Target, ribonuclease P protein component 4: MRRNRGKKPEHQIRIAKERILILFDEAAKMVKEDSALANRYVALARKIGMRYNVRLPTNLKRKVCKYCKAFLQPGVTSSVRLKNGCVRVKCFNCNKMIFYPLRQRDK

Starting minibinder: GPQEEFIEKLERFIELLEELEEGNISEEKIYEAIELAFEMNEISGDVDEELVEKYYSYLGRFFDFLDDNGFEEIAYKFLEALLNQ

The predicted pose of the binder on its target:
């Protein structure tokens, strides 16, 4: 049996990107009522990205805990604080902290 | 130059924040403060570190104001936009 092993057609990549965005939007709508379902939506979005070689935009990547893969909604499944120019995110699913500097002026 | 520009923007940012904290609240003031924050971040590389640290302290207070006063959705969108800048 022949297997298709190549770069996906641009049409399929475009549809995959659209589905990823929809799934993240649906996760955001659901997370207060059913966080487990929200997590399943973003897990599916990640699988679509892997299947079609579509990298998640950085802003969407930050909405998924890098440790436990839970969907991060500030004030619901995570807490967010801003201190000393650093955004500090705590995931409530695994209690780990993620740090994002706003801007580093490294010399 | 950029140092004087930053100081002027920071003074206006502080003025807005103090008005907001005193209860003189409007979305117009909030969005002006947000715009100033983006402008200050853009030029912060050309400004004394002490001034940037002062700005960050006030920025944290601004975030706390938004989060504490029913503007948490704006606060989180603002932070997301800053991270993407």
């Amino acid at each position: 049996m022949r297997r298709n092993r190549g770069k996906k057609p641009e049409h399929q990549i475009r549809i995959a990107k659209e589905r990823i965005l929809i799934l993240f939007d649906e996760a955001a709508k659901m997370v207060k009522e059913d966080s487990a379902l929200a997590n399943r939506y973003v897990a599916l979005a990640r699988k679509i990205g892997m299947r079609y070689n579509v990298r998640l935009p950085t802003n969407l990547k930050r909405k998924v805990c890098k440790y436990c893969k839970a969907f991060l909604q500030p004030g619901v499944t995570s807490s967010v604080r801003l201190k000393n120019g650093c955004v500090r995110v705590k995931c409530f699913n695994c209690n780990k902290m993620i740090f994002y500097p706003l801007r580093q002026r490294d010399k | 130059g950029p140092q004087e520009e930053f100081i002027e923007k920071l003074e206006r940012f502080i003025e807005l924040l103090e008005e907001l904290e005193e209860g003189n609240i409007s979305e117009e003031k909030i969005y002006e403060a947000i715009e100033l924050a983006f402008e200050m971040n853009e030029i912060s590389g050309d400004v004394d570190e002490e001034l940037v640290e002062k700005y960050y302290s006030y920025l944290g207070r601004f975030f706390d104001f938004l989060d504490d006063n029913g503007f948490e959705e704006i606060a989180y969108k603002f932070l997301e936009a800053l991270l993407n800048q």

The target site centers on strand residues Val80, Arg81, Leu82, Val87 and Tyr100. Around them are helical Arg62 and Lys63 and loops carrying Pro74, Gly75, Asn84, Gly85 and Leu102 through Arg105. All structures and binding effects here are computed, with outcomes reflecting how a prediction model rates the interface rather than any measurement.

## Mutant 1

Binder Phe63, in helix 3, rests against target Val80 and Leu82. What does F63H do?

It is predicted to weaken binding greatly. Histidine keeps only the Leu82 contact, and its polar ring probably suits this hydrophobic patch poorly.

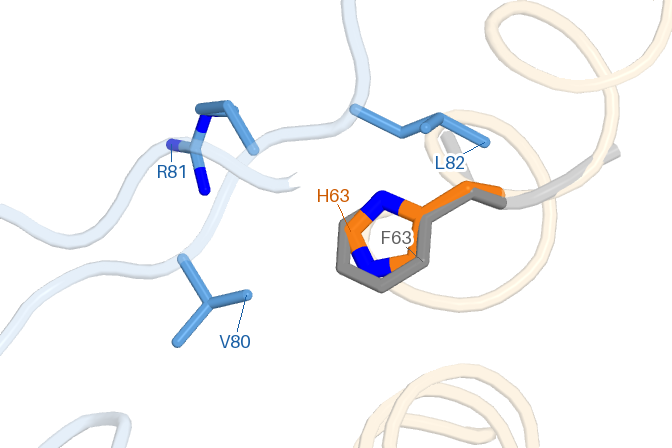
F63H near target Val80, Arg81 and Leu82, with the old side chain gray, the new one orange and target residues blue. In every panel, a dashed line is a polar contact in that particular model; the text goes by what most predictions agree on, which may be fewer bonds.

## Mutant 2

Binder Glu42 (helix 2) grazes target Arg103, while Leu79 (helix 4) meets target Leu82 and Val87. How does E42Y/L79M fare?

It scores level with the starting design. Tyr42 finds no stable partner, and Met79 trades target Leu82 for Val80, perhaps an even hydrophobic exchange.

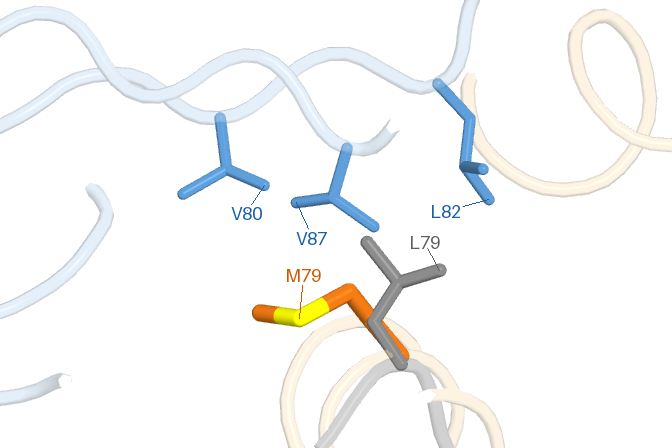
L79M beside target Val80, Leu82 and Val87.

## Mutant 3

In helix 3, binder Tyr56 lies against target Asn84 and Gly85. What follows from Y56F?

Predicted binding hardly changes. Phenylalanine touches target Gly85 and Leu102, suggesting that the hydroxyl is dispensable.

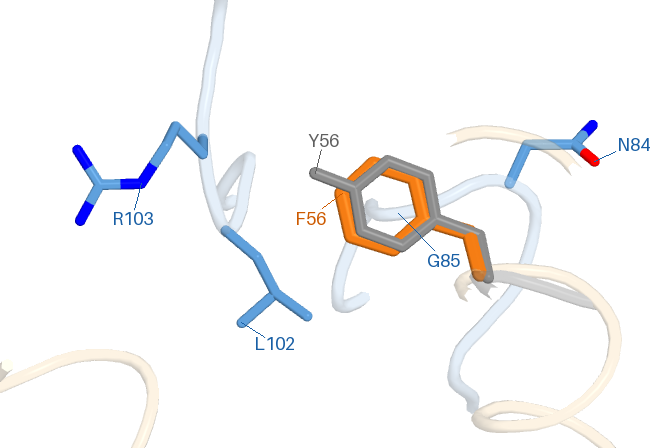
Y56F with target Asn84, Gly85, Leu102 and Arg103.

## Mutant 4

Binder Glu18 (helix 1) has no lasting target contact, and loop residue Gly45 brushes target Arg105. What about E18S/G45N?

The pair is predicted to strengthen binding and becomes the current lead. Asn45 lies against target Arg103 and hydrogen-bonds to the Gln104 backbone, while binder Ser44's backbone bonds to Arg103. Ser18 makes no steady contact, so the loop is the likelier cause, though neither mutation is tested alone.

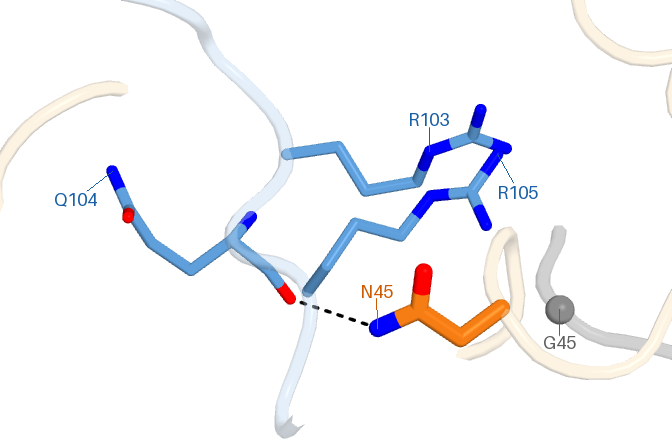
G45N alongside target Arg103, Gln104 and Arg105.

## Mutant 5

Binder Tyr76, in helix 4, sits against target Pro74. How does Y76Q compare?

It scores far below the current lead, and the model cannot place the binder confidently. Aromatic rings stack well on proline, a fit that flexible, polar glutamine probably cannot reproduce.

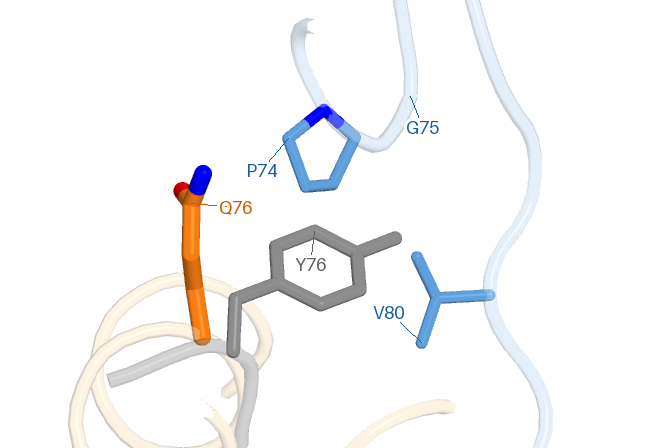
Y76Q, laid onto the earlier design's pose, near target Pro74, Gly75 and Val80.

## Mutant 6

Binder Asn24 occupies a loop with no steady target partner. Does N24E matter?

Predicted binding is essentially unchanged. The glutamate also stays clear of the target.

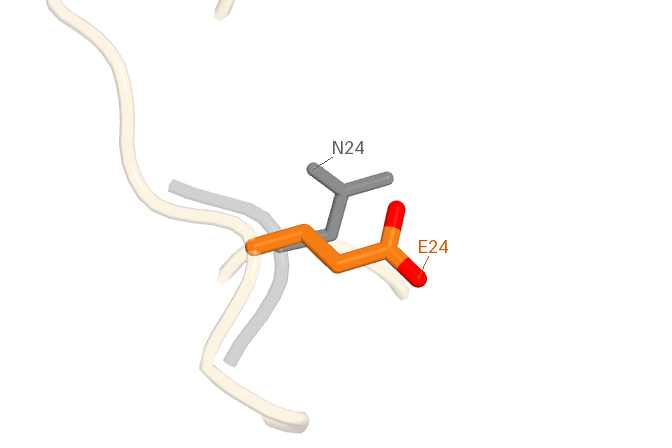
N24E, with no target residue close enough to draw.

## Mutant 7

Binder Ile14, in helix 1, is off the interface. What happens with I14E?

The mutant scores about even with the current lead. Glu14 does not reach the target, and a new hydrogen bond between binder Asn45 and target Arg103 brings no evident gain.

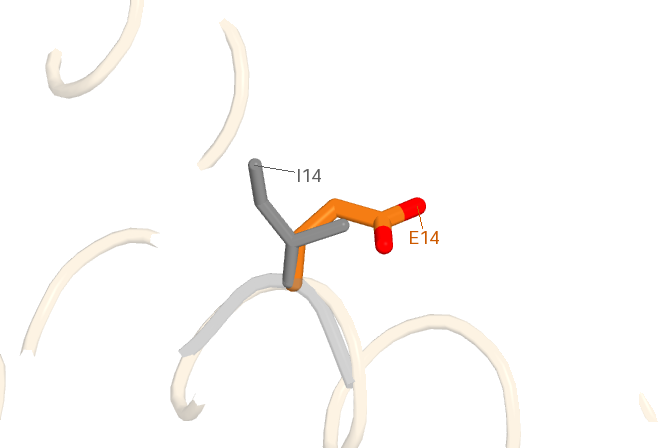
I14E, too far from the target for any of its residues to appear.

## Mutant 8

In binder helix 4, Leu82 touches target Leu102, and Leu83 nestles among target Arg62, Val87, Tyr100 and Leu102. What does L82M/L83V do?

Predicted binding weakens sharply, leaving no reliable pose. Both replacements are hydrophobic, so shape may matter here, but their effects cannot be separated.

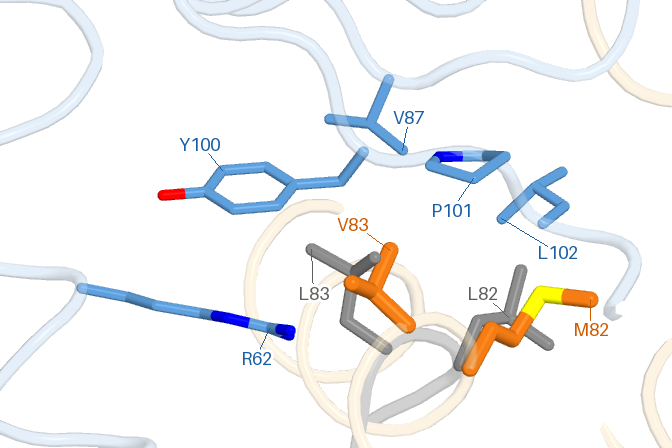
L82M/L83V with target Arg62, Val87, Tyr100, Pro101 and Leu102.

## Mutant 9

Binder Leu82 again starts against target Leu102. How does L82S fare?

It scores far below the current lead, and the binder's placement becomes uncertain. Small, polar serine presumably cannot replace the leucine-to-leucine packing.

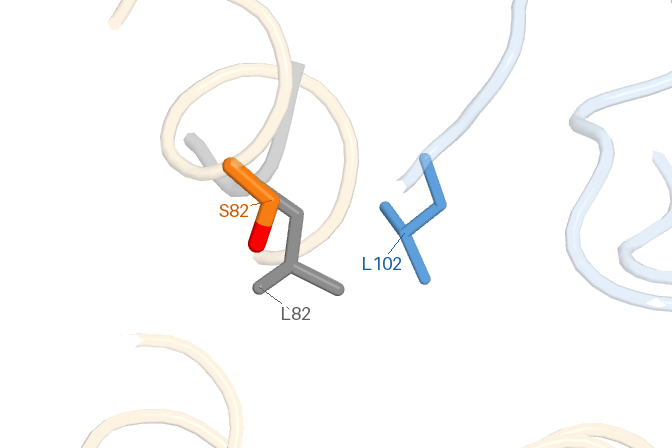
L82S opposite target Leu102.

## Mutant 10

Binder Leu79 contacts target Leu82 and Val87. What comes of L79I?

This mutant scores above the current lead and replaces it. Isoleucine keeps both partners, and binder Phe63 gains target Arg81. Branching nearer the backbone may let the helices settle more snugly against the strands.

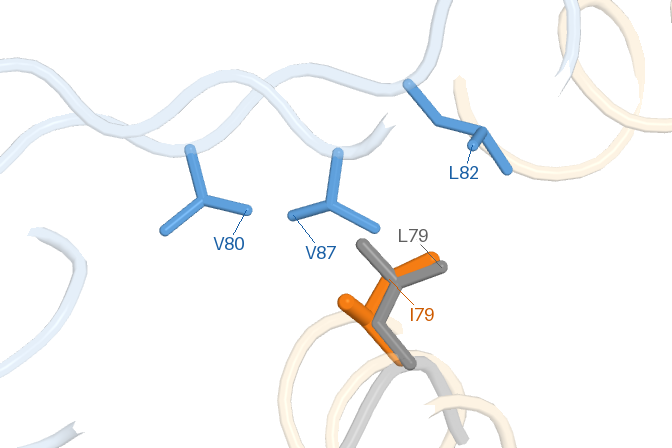
L79I facing target Val80, Leu82 and Val87.

## Mutant 11

Binder Tyr76 now covers target Pro74, Gly75 and Val80. What is the effect of Y76R?

It is predicted to weaken binding severely. Arginine retains only Pro74, and binder Glu80 loses its salt bridge to target Lys63. As with glutamine, the missing ring is a likely cause.

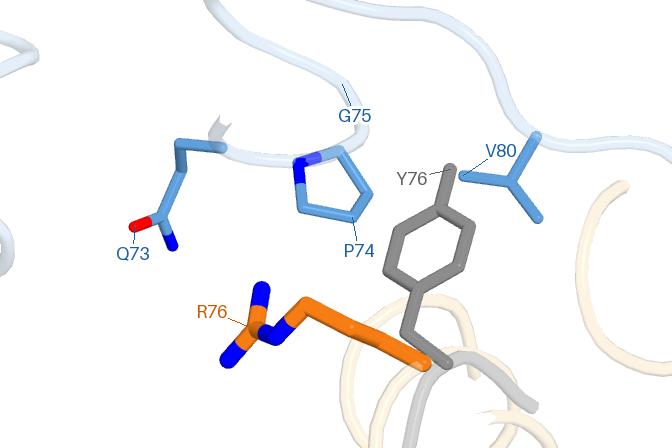
Y76R near target Gln73, Pro74, Gly75 and Val80.

## Mutant 12

Binder Leu59, in helix 3, presses on target Leu82. How does L59V compare?

It scores below the current lead. Valine still reaches target Leu82, but binder Phe63 no longer does, and binder Tyr56 swaps target Asn84 for Leu102. The shorter side chain seems to unsettle its neighbors.

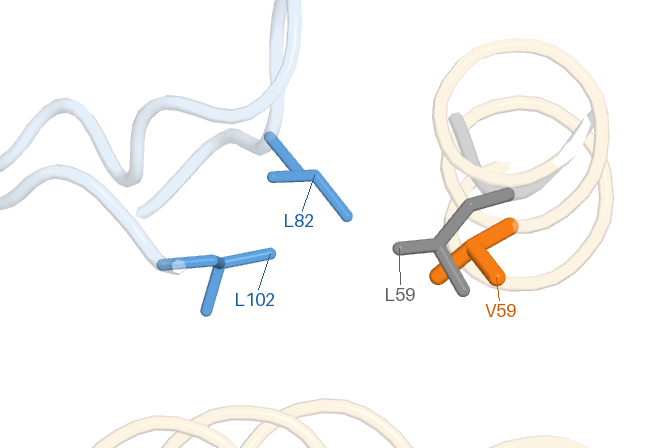
L59V with target Leu82 and Leu102.

## Mutant 13

Binder Glu49, in helix 3, forms salt bridges with target Arg103 and Arg105. What does E49D change?

Predicted binding stays about the same. The shorter aspartate holds only Arg103, suggesting that the Arg105 bridge adds little.

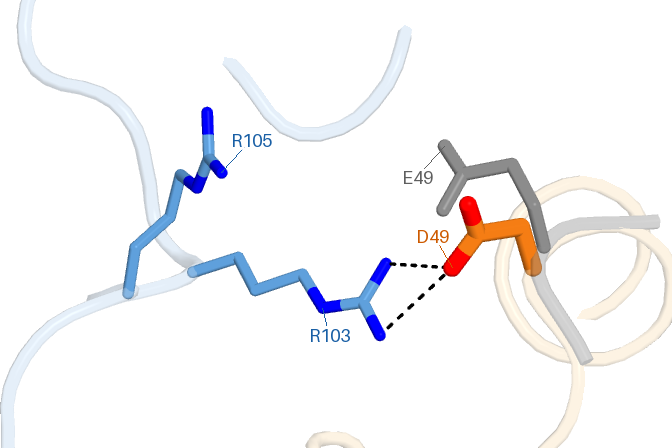
E49D beside target Arg103 and Arg105.

## Mutant 14

Binder Leu83 sits among target Arg62, Val87, Tyr100 and Leu102, with its backbone hydrogen-bonded to Arg62. What about L83A?

A large loss of binding is predicted. The backbone bond survives but the packing disappears, so the side chain's bulk appears essential.

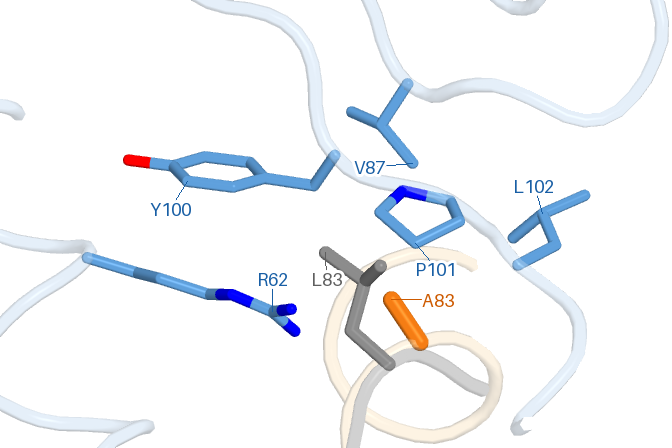
L83A amid target Arg62, Val87, Tyr100, Pro101 and Leu102.

## Mutant 15

Binder Glu80, in helix 4, pairs with target Lys63. How does E80V fare?

It is predicted to weaken binding. Valine cannot form the salt bridge, binder Tyr76 loses target Gly75, and binder Leu83 loses its backbone bond to target Arg62. The charge pair may steady the whole helix.

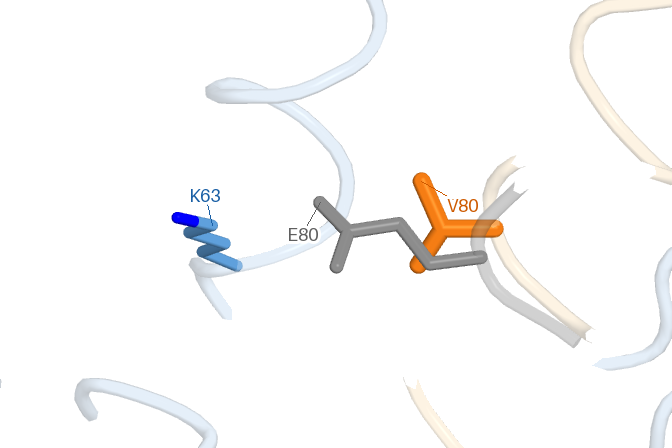
E80V opposite target Lys63.

## Mutant 16

Binder Asp67 (helix 3) forms a salt bridge with target Arg81, and Leu83 fills the space by target Val87 and Tyr100. What does D67Y/L83A do?

It scores far below the current lead. Tyr67 lies against target Arg81 and hydrogen-bonds to it and to the Val80 backbone. Ala83 makes backbone bonds to target Arg62 and Gln104 but packs only against Tyr100. Since L83A alone scores similarly, the new bonds apparently cannot compensate for the missing leucine.

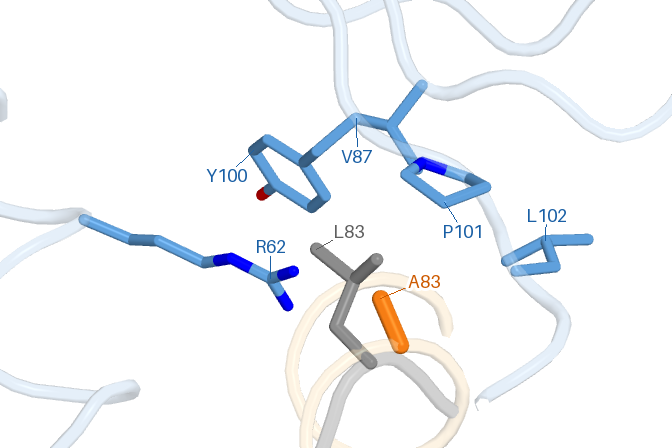
L83A in the double mutant, with target Arg62, Val87, Tyr100, Pro101 and Leu102.

## Mutant 17

Binder Asn41 (helix 2) skims target Leu102, while Tyr76 spans target Pro74, Gly75 and Val80. What results from N41V/Y76F?

Predicted binding weakens. Phe76 keeps tyrosine's partners, Val41 meets target Arg103, and binder Val47's backbone bonds to target Arg105. However, binder Glu49 loses its bridge to Arg103. That rearrangement could be responsible, but neither mutation can be singled out.

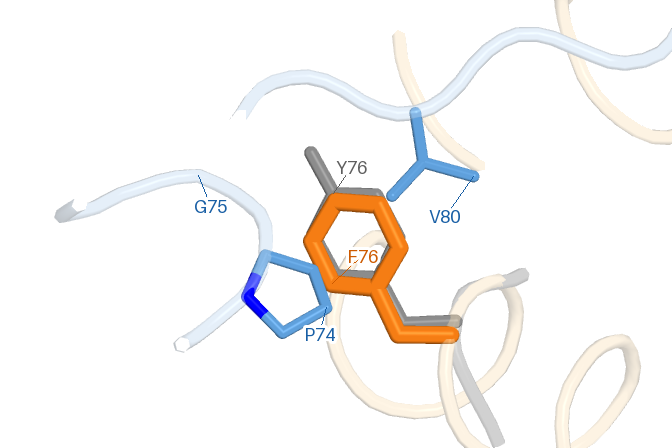
Y76F against target Pro74, Gly75 and Val80.

## Mutant 18

Binder Ile79 touches target Leu82 and Val87. How does I79V compare?

It is predicted to strengthen binding and becomes the current lead. Valine keeps only Val87, so contacts alone do not explain the gain. Like isoleucine it is beta-branched, and its smaller size may ease the fit.

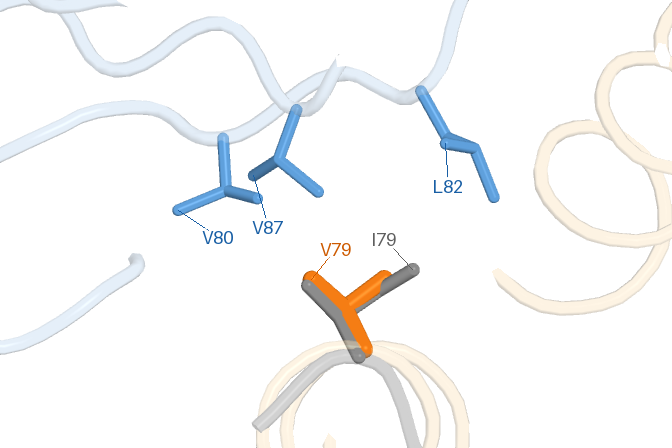
I79V near target Val80, Leu82 and Val87.

## What the predictions favor

The best design carries E18S/G45N/L79V and scores far above the start, with a confidently modeled interface.

Its sequence: GPQEEFIEKLERFIELLSELEEGNISEEKIYEAIELAFEMNEISNDVDEELVEKYYSYLGRFFDFLDDNGFEEIAYKFVEALLNQ

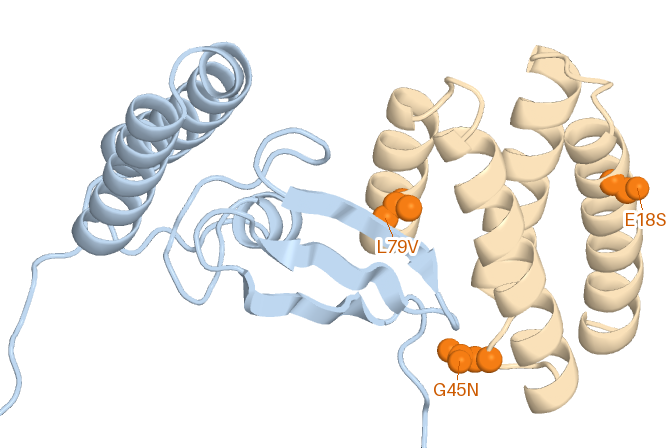
The final complex, with the target pale blue, the binder pale orange and side chains that differ from the start as orange spheres.

The predictions favor a closely fitted hydrophobic face on binder helices 3 and 4. Leu59 and Phe63 cover target Leu82, and Tyr76 lays its ring on target Pro74. Binder Leu82 meets target Leu102, while binder Leu83 fills the space between target Arg62, Val87, Tyr100 and Leu102. At binder position 79, a compact, beta-branched side chain against target Val87 does best.

Around this core, they favor an acid at binder position 80 for target Lys63, and probably asparagine at binder position 45 for target Arg103 and Gln104. Binder position 49 accepts either acid, and position 56 accepts tyrosine or phenylalanine.

The changes to avoid are shrinking the core leucines, placing polar side chains at binder positions 63, 76 or 82, and removing the charge opposite target Lys63. Extra hydrogen bonds are not predicted to make up for lost core packing.